The starting design is a 63-residue minibinder that lays two helices and their connecting loop against a largely loop-built surface of 5-oxoprolinase subunit A 3 from Pseudomonas syringae pv. tomato.

The target sequence is: MRAIDLNSDLGESFGAWSMGDDAAMLDIVTSANVACGFHAGDPAGILRTLKAAAAKNVTIGAHVSYPDKVGFGRRNMDVASDELTADVIYQIGSLQGLAKAAGTSVRYVKPHGALYNTIAHDRRQAMAVIEAIRAIDPALVLVALAGSTLIELARSEGLQCIAEAFADRAYTPQGTLVSRREPGAVLHDPELVAQRMLRLVQSGSIEAIDGSLVRIEADSICVHGDSPAAVEMARELRRVLEQASTSLQPFAGKRS

The starting binder sequence is: MTFANASEYRQYGFVELARQRLAFLLEDEENLGDYDWDESKIPRQRRELAAHEAAFEAMLRAR

The binder's first helix rests on a patch around target F14, V70 and F72, its loop runs past target R74, R180 and R181, and its second helix covers target W17. Every structure and every effect on binding described here comes from computation, not experiment. Each step alters the parent sequence, meaning the best design so far, and is compared with it.

The first step changes D to W at position 36, and the variant is predicted to associate about as readily as the parent sequence. Both side chains lie against target R74 from the binder's loop. A new hydrogen bond between binder E48 and target W17 brings no clear advantage, and D36 stays.

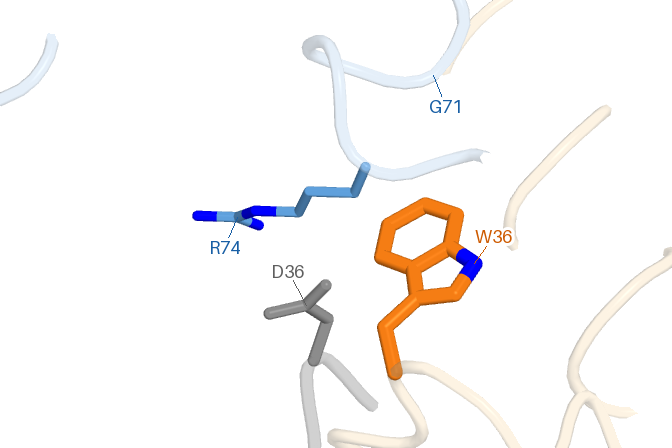
D to W at position 36 beside target G71 and R74, with the old side chain gray, the new one orange and target residues blue. The close-ups each come from a single predicted structure, whose polar contacts are dashed; the text goes by what most predictions agree on, which may be fewer bonds.

With Y to F at position 35, the modelled complex remains about as stable as before. This loop residue keeps its backbone hydrogen bond to target R180, adds another to target R169, and settles against target Y116, N117, F166 and L177. The added contacts do not explain the level result, and the change is set aside.

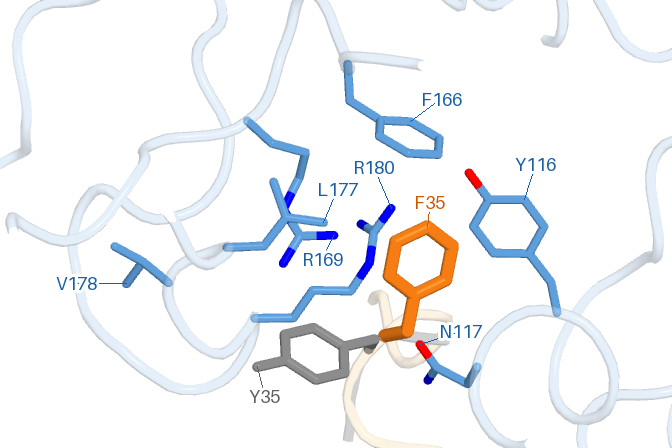
Y to F at position 35, with target Y116, N117, F166, R169, L177 and R180.

For F to L at position 14, R to A at position 21 and E to P at position 29, the computed verdict is unfavorable. In the parent sequence, binder F14 covers target F14 and G15, binder R21 hydrogen-bonds to the backbone of target H39 and K69, and binder E29 pairs with target R181. The variant cannot be placed reliably, so its contacts are unknown. Losing two first-helix anchors is a plausible cause, but no change is isolated, and none is kept.

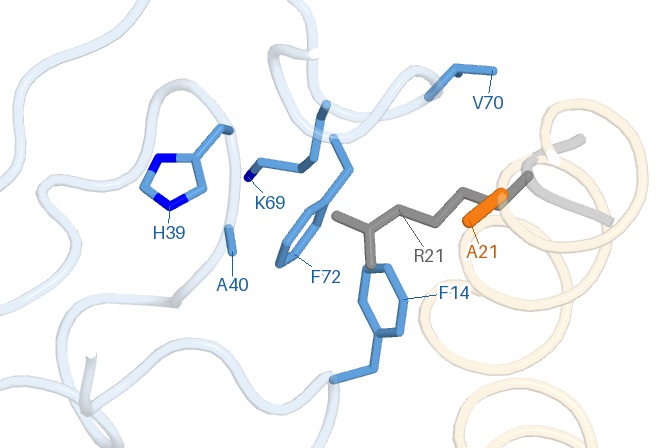
R to A at position 21, with target F14, H39, K69, V70 and F72.

Bearing E to R at position 29, D to G at position 34 and K to P at position 41, the binder has essentially unchanged predicted strength. None of the new residues holds a stable contact. Both loop salt bridges to target R181 disappear, as does the close approach of binder K41 to the similarly charged target R74. Lost attraction may offset relieved repulsion, and the parent sequence stands.

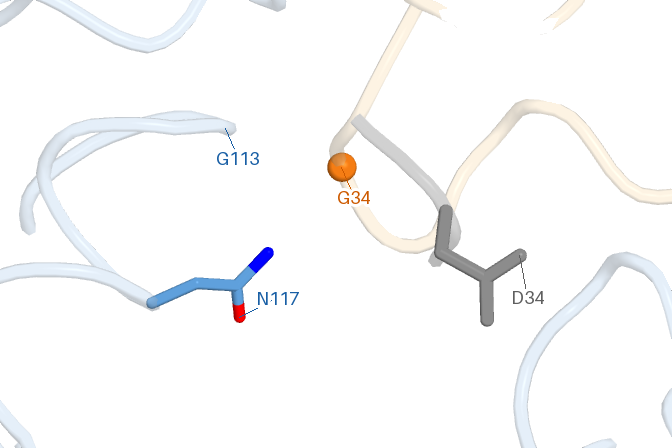
D to G at position 34, with target G113 and N117.

Should the binder carry R to E at position 19, D to E at position 34 and W to L at position 37, its affinity is expected to hold steady. Position 19, on the first helix, has no lasting contact in either form. In a shifted pose, binder E34 lacks the aspartate's salt bridge to target R181, and binder L37 meets target R74 whereas the tryptophan met R181. These changes are not retained.

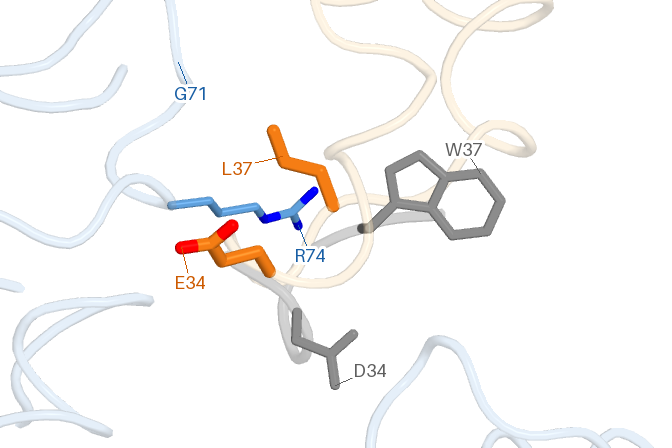
D to E at position 34 and W to L at position 37, with target G71 and R74.

The variant with E to G at position 48 is modelled to associate about as readily as the parent sequence. The second-helix glutamate leans on target W17, whereas glycine only grazes it, and binder R47 also leaves that ring. This packing seems dispensable here, but with nothing gained, E48 remains.

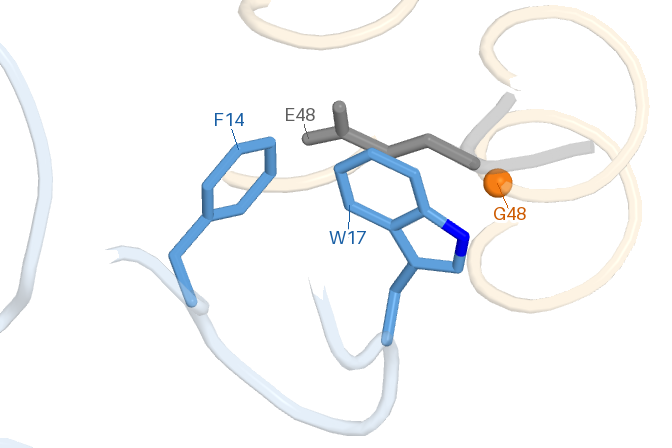
E to G at position 48, with target F14 and W17.

After E to Q at position 29, the complex is predicted to hold much as before. The neutral amide gives up the salt bridge to target R181 and scarcely reaches it, while binder Y35 gains contact with target R74. The bridge may be worth little, as is common where water competes for charges. The parent sequence is unchanged.

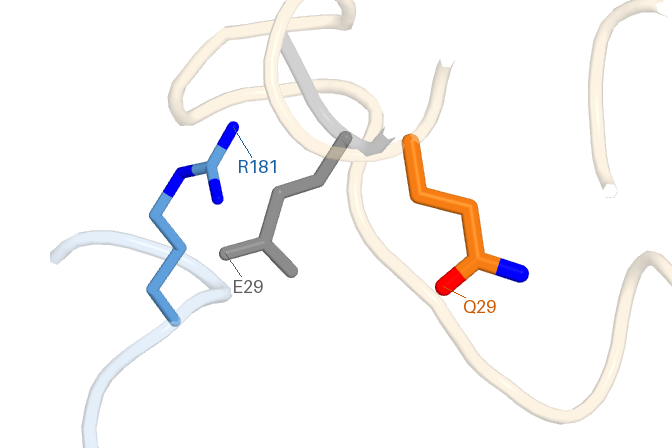
E to Q at position 29, with target R181.

Taking E to A at position 29, L to F at position 32 and Y to E at position 35 together, the computed verdict is neutral. Alanine loses the salt bridge to target R181. Binder F32 lies on target R74 and makes a backbone hydrogen bond to R181, which the leucine only brushed, while binder E35 keeps the backbone bond to target R180 and meets target N117. The loop appears to trade contacts without net benefit, and the set is dropped.

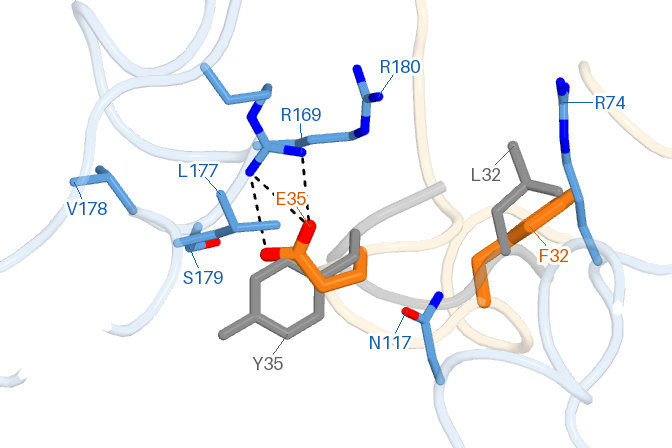
Y to E at position 35 and L to F at position 32, with target R74, N117 and R180.

Bearing E to D at position 29, the binder again has about the same predicted strength. Aspartate keeps the charge but, being shorter, hardly reaches target R181, and binder H52 loses its hydrogen bond to the backbone of target F14. E29 stays, although its salt bridge again looks unnecessary.

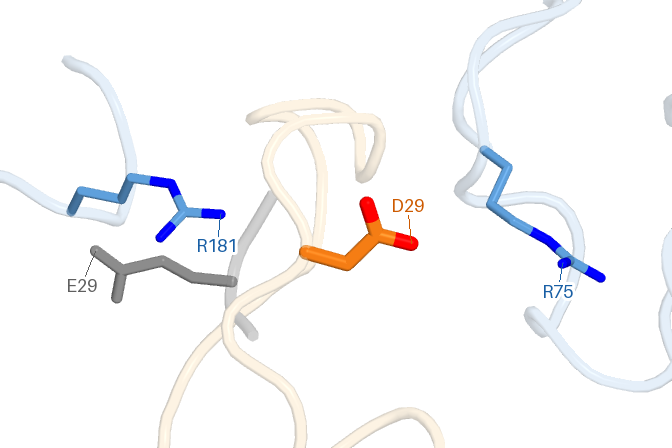
E to D at position 29, with target R75 and R181.

Should the binder carry K to M at position 41, its affinity is expected to rise. The lysine, on the second helix, presses a positive charge against target R74. Methionine preserves the contact with an uncharged chain of similar length, which probably relieves repulsion. The earlier proline also removed the charge, but it lost the contact and came with other changes. M41 enters the parent sequence.

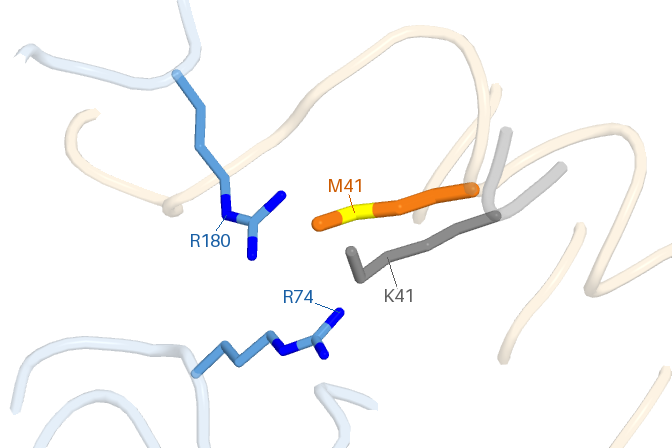
K to M at position 41, with target R74 and R180.

The variant with G to A at position 33, W to L at position 37 and R to Q at position 47 is predicted to associate far more readily than this new parent sequence. Binder A33 nestles against target R180 and R181, where glycine offered a backbone hydrogen bond to R181. Binder L37 rests on target R74, replacing a tryptophan that only skimmed target R180 and R181, and binder Q47 reaches target W17, where the arginine had no stable contact.

The pose also shifts. Binder F14 meets target D42, binder L25 meets target F72, and binder N31 hydrogen-bonds to target R181, while binder M41 and the positively charged R44 draw away from target R74. The gain may reflect this overall reseating. No single change can be credited, and L37 appeared earlier in a neutral combination. All three are carried forward.

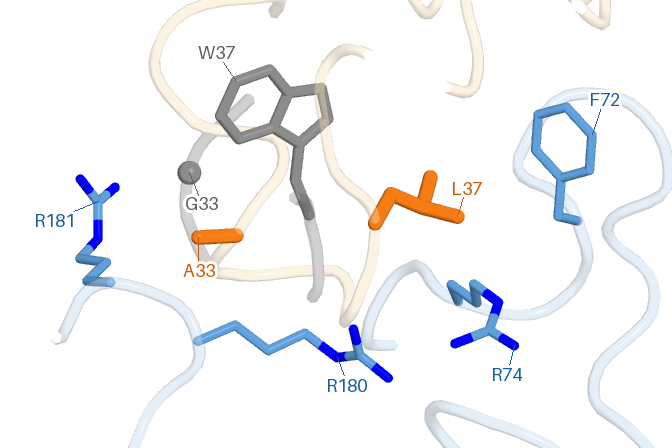
W to L at position 37 and G to A at position 33, with target F72, R74, R180 and R181.

Owing to F to Y at position 14, Q to E at position 20 and E to Q at position 53, the modelled complex weakens greatly. Binder Y14 adds a hydrogen bond to target D42, position 20 still touches target V70, and position 53, on the second helix, stays out of contact. Elsewhere, binder L25, N31 and A33 lose their respective contacts with target F72, R181 and R180. Burying a hydroxyl or placing a charge beside a valine may unsettle the fit, and the set is rejected.

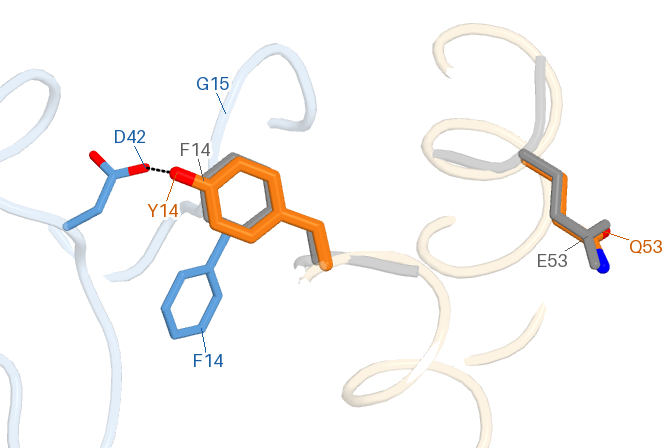
F to Y at position 14 and E to Q at position 53, with target F14, G15 and D42.

For F to Y at position 14, L to M at position 17 and E to Y at position 48, the computed verdict is strongly unfavorable. Binder Y14 again bonds to target D42, but binder M17 loses the leucine's contact with target F14. Binder Y48 moves to target M19, abandoning the glutamate's packing and hydrogen bond with target W17. The same contacts of binder L25, N31 and A33 vanish. Y14 is a shared suspect, though never tested alone, and the parent sequence stands.

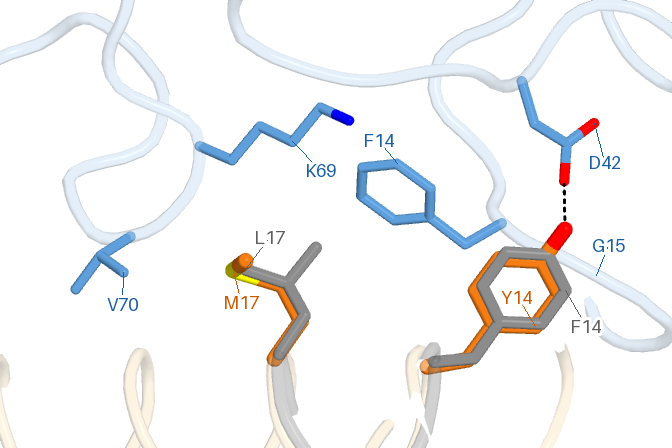
F to Y at position 14 and L to M at position 17, with target F14, G15, D42, K69 and V70.

Bearing F to A at position 14, L to W at position 25 and E to I at position 48, the binder is predicted to bind far less strongly. Alanine barely reaches target F14, where the ring covered target F14, G15 and D42. Binder W25 only brushes target F72 and R74, perhaps being too bulky for the leucine's seat on F72, and binder I48 touches target W17 without the hydrogen bond. Any of these could contribute, and none is kept.

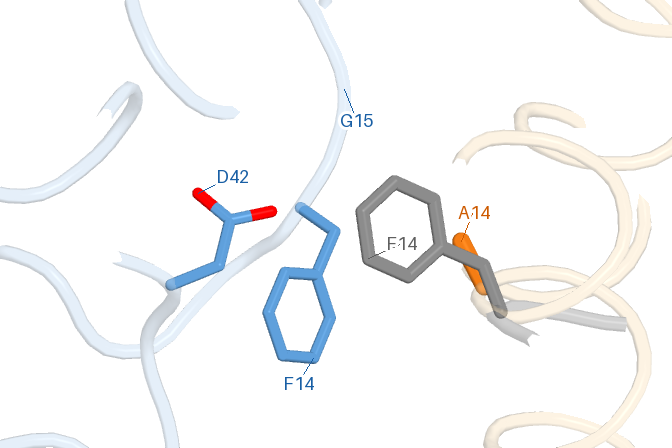
F to A at position 14, with target F14, G15 and D42.

Should the binder carry L to T at position 25, its affinity is expected to fall sharply. Leucine lies against target F72, whereas the shorter, more polar threonine finds no lasting partner and is also less suited to a helix. Binder F24 leaves target V70, and binder N31 and D34 lose their bonds to target R181. This lone change suggests that L25 helps seat both helix and loop, and the leucine stays.

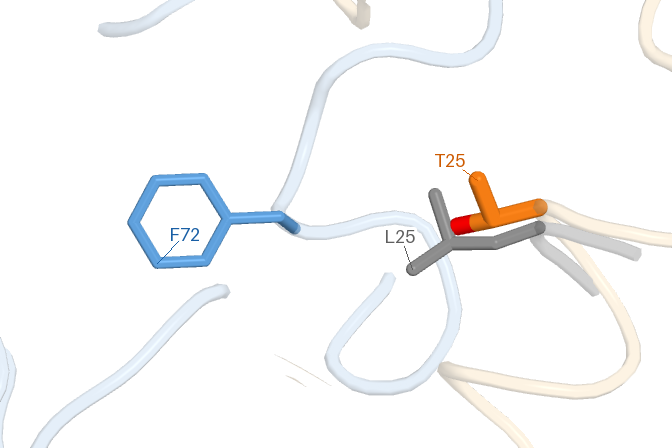
L to T at position 25, with target F72.

The best design overall combines G to A at position 33, W to L at position 37, K to M at position 41 and R to Q at position 47. It is predicted to bind far better than the starting design, with a confidently modelled interface.

Its sequence is: MTFANASEYRQYGFVELARQRLAFLLEDEENLADYDLDESMIPRQRQELAAHEAAFEAMLRAR

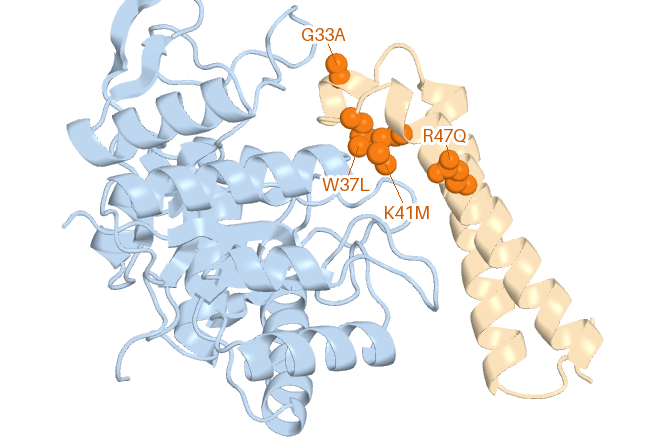
The whole final complex, with the target pale blue, the binder pale orange and side chains that differ from the start as orange spheres.

The predictions favor a first helix that presents hydrophobic F14, L17, F24 and L25 to the target's F14, V70 and F72 patch, with binder R21 bonding to the target backbone. The evidence is most direct for leucine at position 25. Every set that replaces binder F14 also fares worse, although other changes always accompany it.

Near the target's arginines, the predictions favor uncharged methionine at binder position 41 and, as a group, alanine at 33 and leucine at 37 with glutamine at 47 against target W17. Binder positions 29, 34, 35, 36 and 48 tolerate the changes tried in the starting design, but that freedom may not extend to the final pose. What they argue against is a positive charge beside target R74, a small polar residue facing target F72, and reliance on an added hydrogen bond when the surrounding packing is lost.